# Reading the interface of a minibinder and a plant protein

How can a small protein cover exposed hydrophobic side chains while accommodating the charges beside them? That is the problem posed by this mostly helical site on a CSN8/PSMD8/EIF3K domain-containing protein from Mesangiospermae, where a nonpolar surface lies between acidic and basic residues.

Target sequence: MDFSPLTDALASKSYEKIADICDDLMLKVAAEGIVFQDEWPYVIHLLGYYYVNDINSARFLWKSIPSTIKDSRAEVVAAWKIGQHLWTRDYAGVYDAIRGFDWSQEAQALVAAFSGACTKSSCS

Starting minibinder, 73 residues: SRQEQIAETQAKIRIVEAQMKEVDIAMFGPSGAGSDKEPTPEEFAQNQAYHIAFAKLSRKKKALQRILFALQN

Predicted complex (target, then binder):
Amino acid sequence: MDFSPLTDALASKSYEKIADICDDLMLKVAAEGIVFQDEWPYVIHLLGYYYVNDINSARFLWKSIPSTIKDSRAEVVAAWKIGQHLWTRDYAGVYDAIRGFDWSQEAQALVAAFSGACTKSSCS
Amino acid sequence: SRQEQIAETQAKIRIVEAQMKEVDIAMFGPSGAGSDKEPTPEEFAQNQAYHIAFAKLSRKKKALQRILFALQN
């Protein structure tokens, strides 16, 4: 699977495009008949939805993530906790969830960008 | 006219939003609560199909919203 559109968007800090790029890649995989694989960027996809305030799409993604991934990848669960707090408008909980986890390199950049956008007004 | 095009685009957006709500209810039920029960392989395939359907509709809505923005500006 070619993830270079996603990698390019992250490198260029085009965070507003992440959700659409991930959805495009998902639709392409679905058209080819291949199910989600272990290397699917679940964390980046979830955070991309949060960045554009699309928590409804995040709910769909979360329910479609295999239990084996949820059970074995703490970062995926940590990313979902952000969404749960956004759903309830618990912004203190959002910041606690962000600061309470040691994010991977790519996720850290997106989480930091999301956190900054939250303080400006996009989270109200 | 431009006003007619705005109204037509708004109506199309409402139709897509209704379709998105139907998919949401199909996946999560009328309450939206969902379930913690571990899905079977068939239920996982269905959940992925619902996500795919929702993503297609979301994309259609975004395209219509861009058209509406252009008509209003």

All structures and binding outcomes here are computed, not measured. Each design is made from and compared with the reference, the best design so far, beginning with the starting minibinder.

## The helical faces

Binder Phe28, in helix 1, rests against target Arg59, Phe60 and Lys63. True or false: valine in place of Phe28 alters predicted binding very little.

Result: False; predicted binding deteriorates sharply. No reliable bound arrangement emerges, perhaps because short, branched valine cannot span the surface that phenylalanine covers.

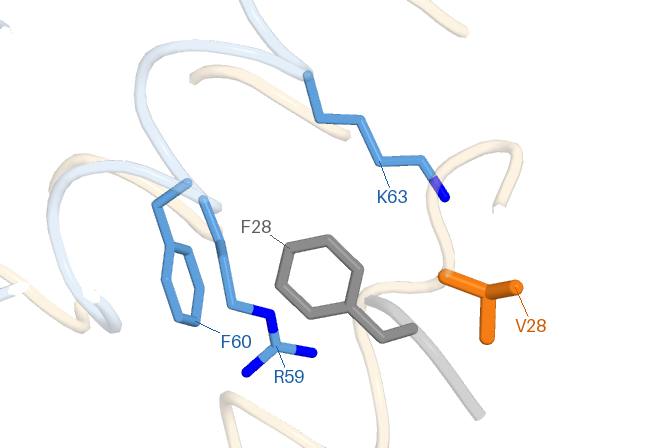
Valine in place of Phe28, overlaid on the reference pose near target Arg59, Phe60 and Lys63, with the old side chain gray, the new orange and target residues blue. Throughout, dashed lines are the polar contacts of just the one model drawn; only those that persist from model to model count as bonds in the text.

Binder Ile52, in helix 2, meets target Met26, Leu27 and Ala30. Does binding rise with threonine in its place?

Result: No, predicted binding stays flat. Threonine only grazes those residues, suggesting that close packing here contributes little. Isoleucine stays.

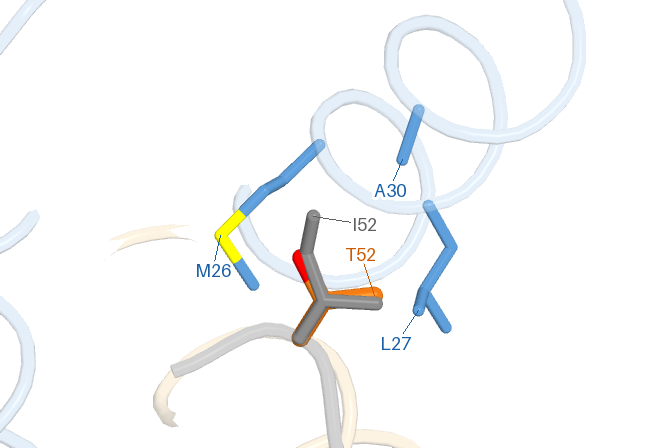
Threonine in place of Ile52, with target Met26, Leu27 and Ala30.

Binder Met27, in helix 1, touches target Phe60 and Lys63 and forms a backbone hydrogen bond to the latter. If the budget covers only improvements, does alanine in place of Met27 qualify?

Result: It qualifies; predicted binding goes up, and this design becomes the reference. Alanine keeps the same contacts, so they do not explain the gain.

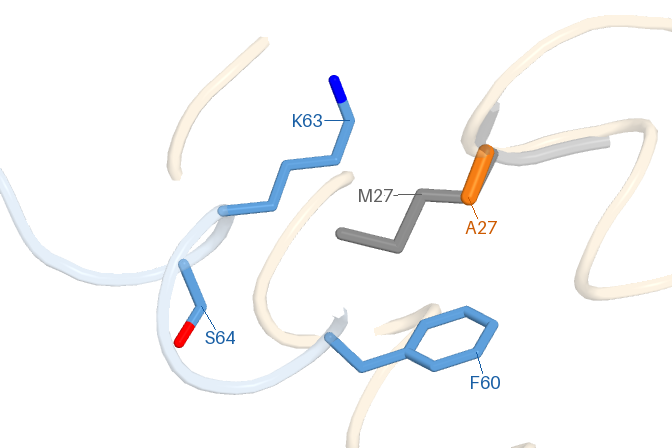
Alanine in place of Met27, with target Phe60, Lys63 and Ser64.

Binder Gly34, in the loop, has no steady partner, while Phe54 in helix 2 lies against target Asn56, Ser57 and Phe60. With valine in place of Gly34 and tyrosine in place of Phe54, is binding stronger or weaker?

Result: Stronger, by prediction, and both changes enter the reference. Val34 reaches target Arg59 and Trp80, while Tyr54 keeps the old ring's partners. Binder Arg59 gains contact with target Leu27, and binder Ile52 loses target Met26. The added loop packing may help, but neither change is tested alone.

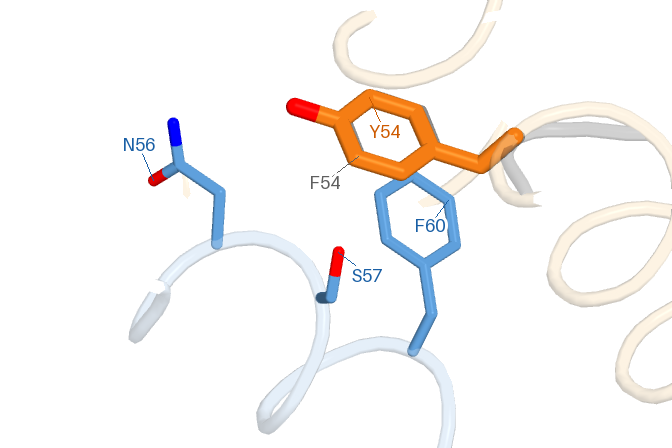
Tyrosine in place of Phe54, with target Asn56, Ser57 and Phe60.

Binder Phe28 covers target Arg59, Phe60 and Lys63, and binder Tyr54 covers target Asn56, Ser57 and Phe60. True or false: arginine in place of Phe28 with leucine in place of Tyr54 makes little difference.

Result: False; predicted binding is far worse, and the binder's placement becomes uncertain. Arginine may repel the basic target residues, and leucine may fit poorly, but the effects cannot be separated.

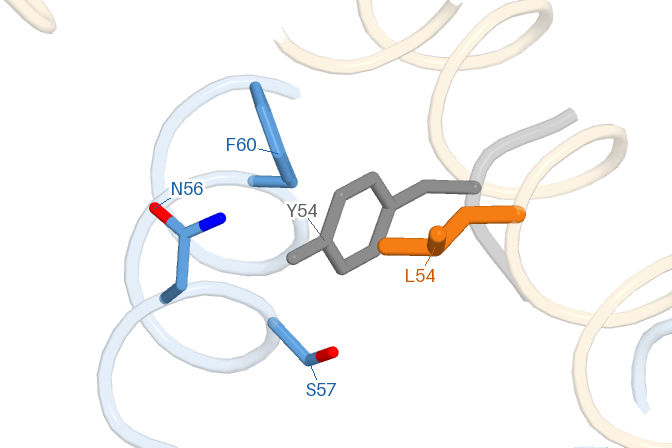
Leucine in place of Tyr54, with target Asn56, Ser57 and Phe60.

Does binding rise with methionine in place of Phe28, the binder ring against target Arg59, Phe60 and Lys63?

Result: No, modelled binding stays level, and phenylalanine remains. Methionine keeps those partners, while binder Val34 and Gln48 pick up target Lys63 and Ser64, respectively. A long nonpolar chain can apparently stand in for the ring.

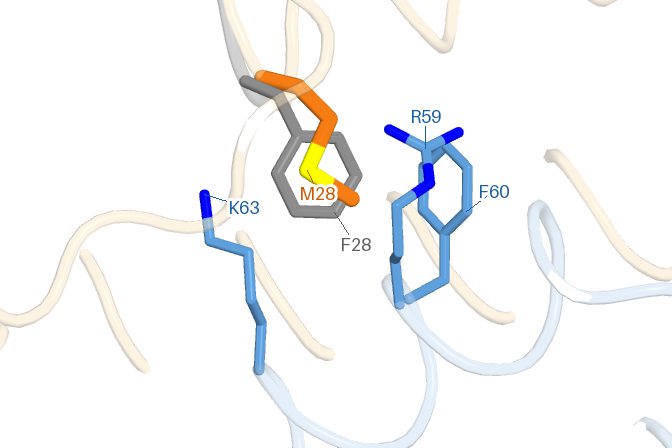
Methionine in place of Phe28, with target Arg59, Phe60 and Lys63.

Binder Tyr50, in helix 2, leans on target Phe60. With funds only for better binders, does histidine in place of Tyr50 qualify?

Result: It does; predicted binding improves, making this the reference. His50 still meets target Phe60, and binder Gln48 now touches target Ser64 and hydrogen-bonds to its backbone. The smaller ring may let the helix settle more favorably.

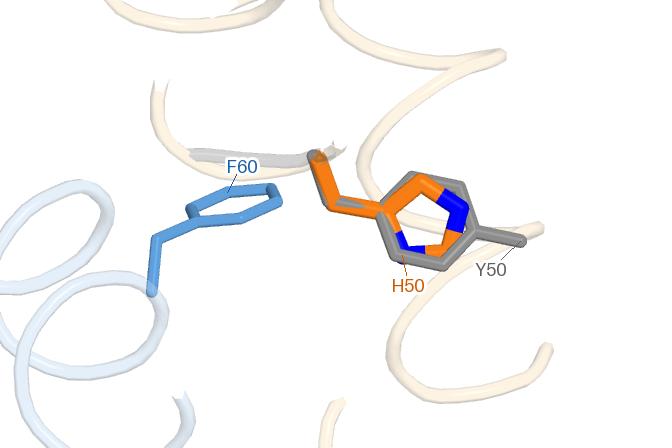
Histidine in place of Tyr50, with target Phe60.

## The connecting loop

Binder Glu38 only brushes target Ser67. Which word fits binding with methionine in its place: stronger or weaker?

Result: Weaker, in the prediction. Methionine settles against target Ser67, but binder Phe44 loses target Ile65, and binder Gln48 loses its hold on target Ser64. The local contact may come at its neighbors' expense.

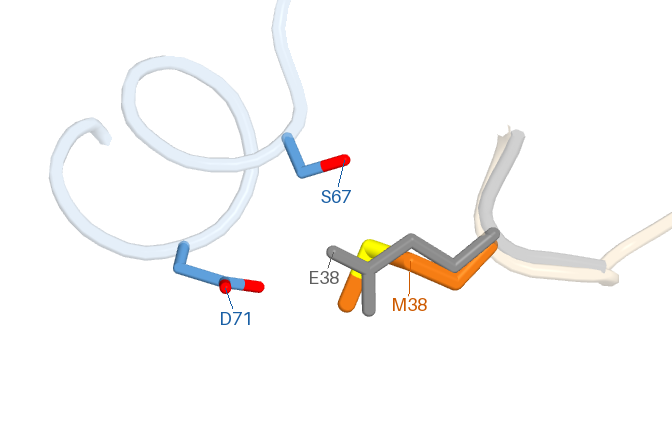
Methionine in place of Glu38, with target Ser67 and Asp71.

Binder Gly32 makes a backbone hydrogen bond to target Arg59, and binder Val34 touches target Arg59 and Trp80. True or false: methionine in place of both Gly32 and Val34 leaves binding much the same.

Result: False; computed binding falls steeply. Met32 contacts target Arg59 and Trp87 without the hydrogen bond, Met34 shifts to target Trp62 and Lys63, and binder Gln48 leaves target Ser64. Together, the longer chains probably rearrange the loop.

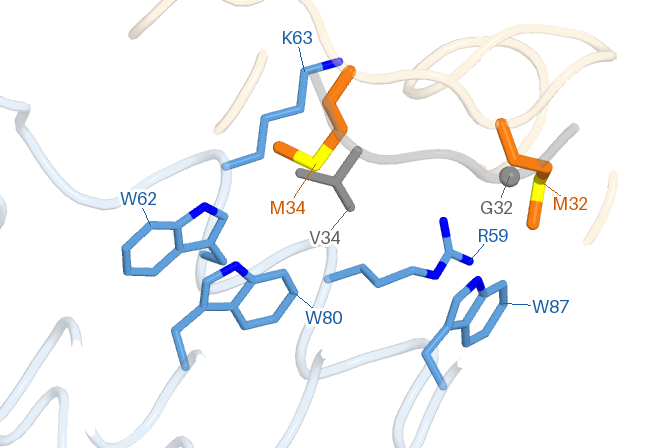
Methionine in place of Gly32 and Val34, with target Arg59, Trp62, Lys63, Trp80 and Trp87.

## The helices and their charged surroundings

Binder Ala49, in helix 2, has no lasting target contact. Does binding rise with lysine in its place?

Result: No, predicted binding is flat, and alanine stays. Lysine finds no steady partner either, which probably explains the indifference.

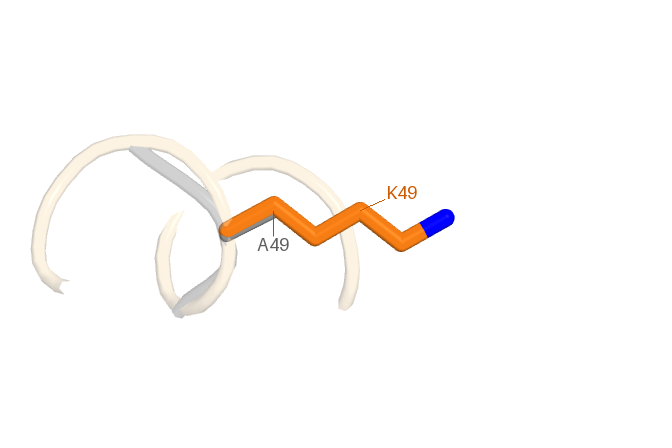
Lysine in place of Ala49, with no target residue close enough to draw.

Binder Phe28 meets target Arg59, Phe60 and Lys63, while the binder's own Arg59 forms a salt bridge with target Asp24. Does aspartate in place of Phe28 with methionine in place of Arg59 qualify for a budget limited to improvements?

Result: It doesn't; predicted binding drops greatly. Asp28 forms salt bridges with target Arg59 and Lys63, and Met59 lies against target Asp23 and Asp24. Binder His51 and Tyr54 add hydrogen bonds to target Ser64 and Asn56, respectively. These gains apparently cannot offset the combined loss of nonpolar cover and the original charge pair.

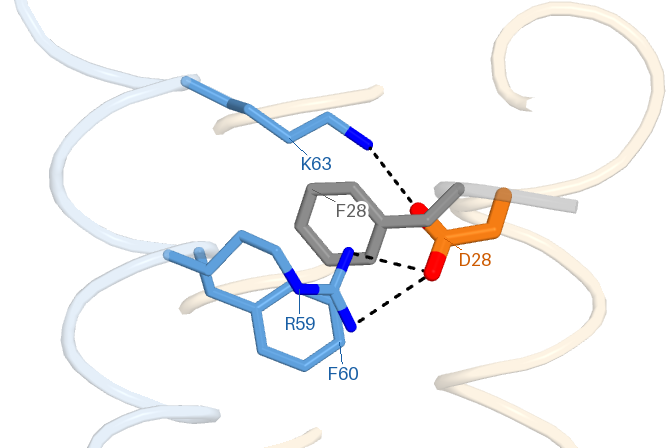
Aspartate in place of Phe28, with target Arg59, Phe60 and Lys63.

Binder Ala55, in helix 2, touches target Leu27. Is binding stronger or weaker with leucine in its place?

Result: Neither; it is predicted to be about equal, so alanine remains. Leucine also reaches target Asp23 and Met26, but binder Ile52 loses target Leu27, and binder Tyr54 loses target Asn56. Binder His51 switches its hydrogen bond from target Tyr49 to Ser64. Gains and losses may cancel.

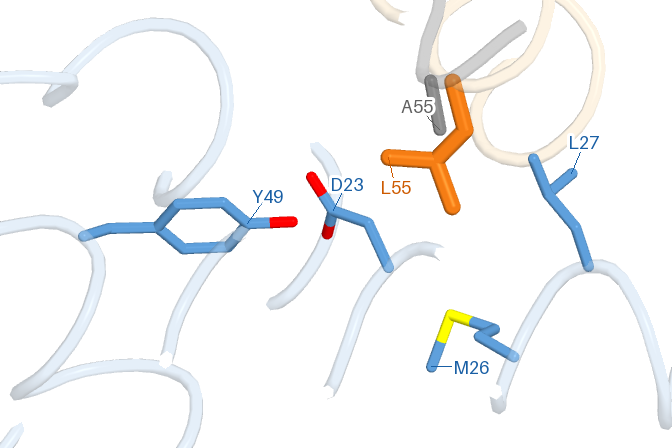
Leucine in place of Ala55, with target Asp23, Met26, Leu27 and Tyr49.

## The loop and the polar margins

Binder Val34 sits against target Arg59 and Trp80. True or false: glutamate in place of Val34 hardly affects binding.

Result: False; predicted binding deteriorates. Glutamate merely skims target Trp62 and Trp80, forming no salt bridge with target Arg59, and binder Gln48 loses its hydrogen bond. Binder Asp24 and Tyr54 gain hydrogen bonds to target Asn56, but these seem not to replace valine's nonpolar packing.

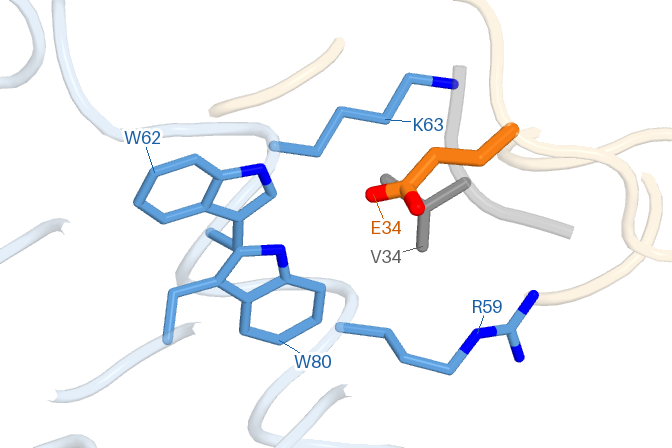
Glutamate in place of Val34, with target Arg59, Trp62, Lys63 and Trp80.

Binder Asp36, in the loop, lacks a consistent target partner. Does binding rise with tryptophan in its place?

Result: No, it is predicted to fall. Tryptophan gains no steady contact, and binder Gln48 disengages from target Ser64. The effect may be indirect, through the loop's shape.

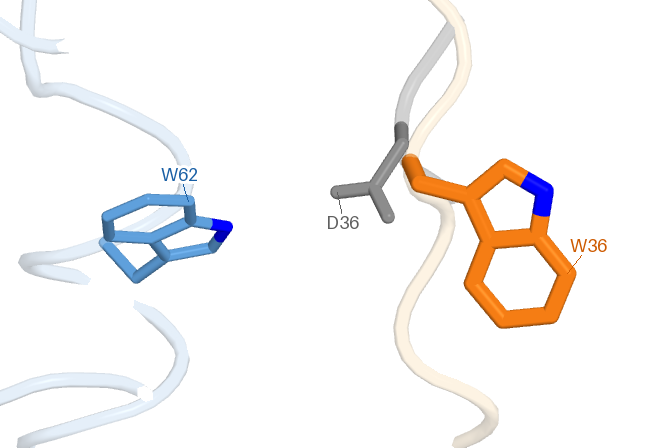
Tryptophan in place of Asp36, with target Trp62.

Binder Arg59, in helix 2, pairs with target Asp24. If only gains merit spending, does lysine in place of Arg59 qualify?

Result: It doesn't; computed binding is flat, and arginine stays. Lysine preserves the salt bridge, although binder Ile52 loses target Leu27. Either positive side chain seems to suit this acidic patch.

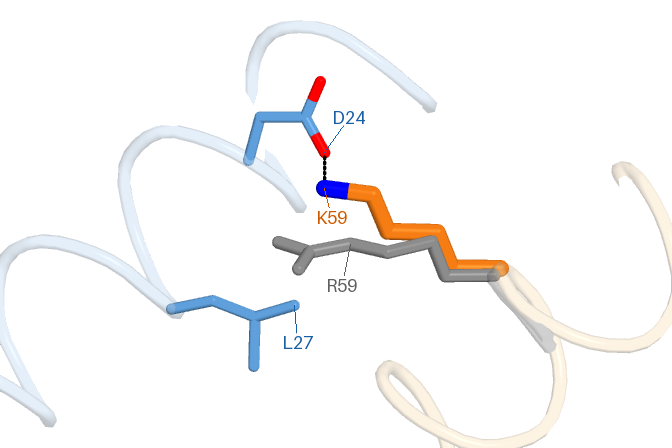
Lysine in place of binder Arg59, with target Asp24 and Leu27.

Binder Asn47, in helix 2, touches target Lys63 and hydrogen-bonds to its backbone. Is binding stronger or weaker with aspartate in place of Asn47?

Result: Neither; the prediction is about equal, and asparagine is retained. Aspartate keeps the packing but loses the hydrogen bond. A new bond from binder His51 to target Ser64, plus contact between binder Ile52 and target Met26, may compensate.

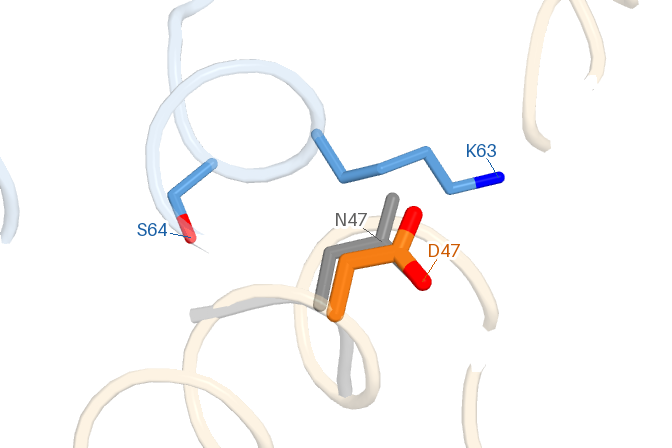
Aspartate in place of Asn47, with target Lys63 and Ser64.

Binder Gly32 bonds through its backbone to target Arg59, and binder Arg59 pairs with target Asp24. True or false: tyrosine in place of Gly32 with histidine in place of Arg59 has little effect.

Result: False; modelled binding worsens. Tyr32 keeps the backbone bond, while His59 touches target Asp20 and Asp23 and hydrogen-bonds to target Asp23 and Asp24. The salt bridge and binder Gln48's hydrogen bond disappear. Lost charge, added loop bulk or both could be responsible.

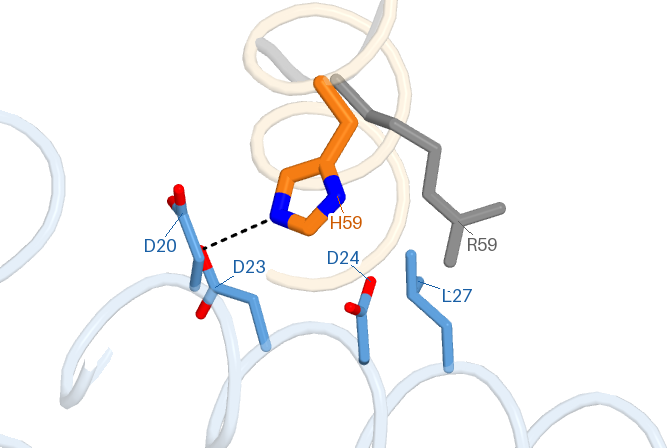
Histidine in place of binder Arg59, with target Asp20, Asp23, Asp24 and Leu27.

Binder Glu38 makes only glancing contact with target Ser67. Does binding rise with tyrosine in its place?

Result: No, predicted binding falls. Tyrosine lies against target Ser67 and hydrogen-bonds to target Asp71. Binder Phe44 trades target Ile65 for Gln37, and target Ser64 gains binder Asn47 but loses Gln48. As with methionine, closer packing here may disturb nearby contacts.

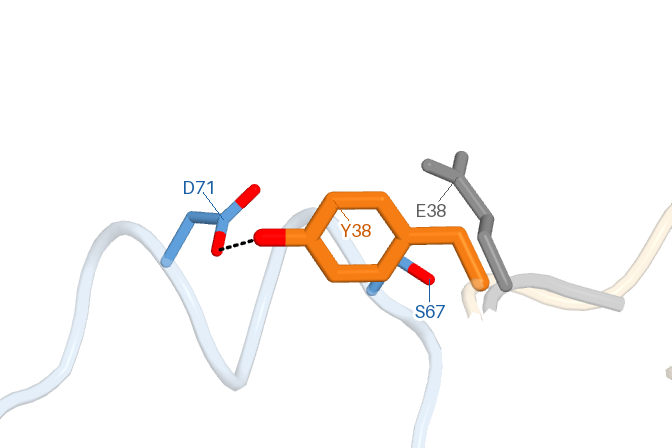
Tyrosine in place of Glu38, with target Ser67 and Asp71.

## The whole interface

The best design carries alanine in place of Met27, valine in place of Gly34, histidine in place of Tyr50 and tyrosine in place of Phe54. Its predicted binding is far better than that of the start, and its interface is modelled with confidence.

Its sequence: SRQEQIAETQAKIRIVEAQMKEVDIAAFGPSGAVSDKEPTPEEFAQNQAHHIAYAKLSRKKKALQRILFALQN

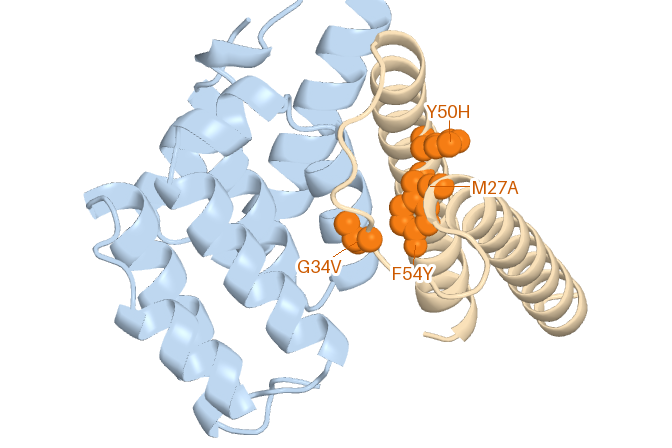
The whole complex, with the target pale blue, the binder pale orange and side chains that differ from the start as orange spheres.

The predictions favor a binder that surrounds target Phe60, here with Val23, Asp24, Ala27, Phe28, His50, His51 and Tyr54. Binder position 28 does best with a sizable nonpolar side chain, either phenylalanine or methionine. Alanine is preferred to methionine at 27, and histidine to tyrosine at 50. Tyrosine at 54 is supported only together with valine at 34, which covers target Arg59 and Trp80.

Around this center, the favored models match charges: binder Asp24 faces target Arg59, arginine or lysine at binder 59 faces target Asp24, and binder Lys62 faces target Asp20. Binder positions 47, 49, 52 and 55 tolerate the changes tried, without predicted benefit.

The predictions argue against valine at binder position 28, glutamate at 34, and large uncharged residues at 36 or 38. They also disfavor charge at 28, bulk at 32 and loss of charge at 59, though only in paired changes. Every loop variant predicted to bind more weakly loses the hydrogen bond from binder Gln48 to target Ser64, so a new contact is best judged alongside what it displaces.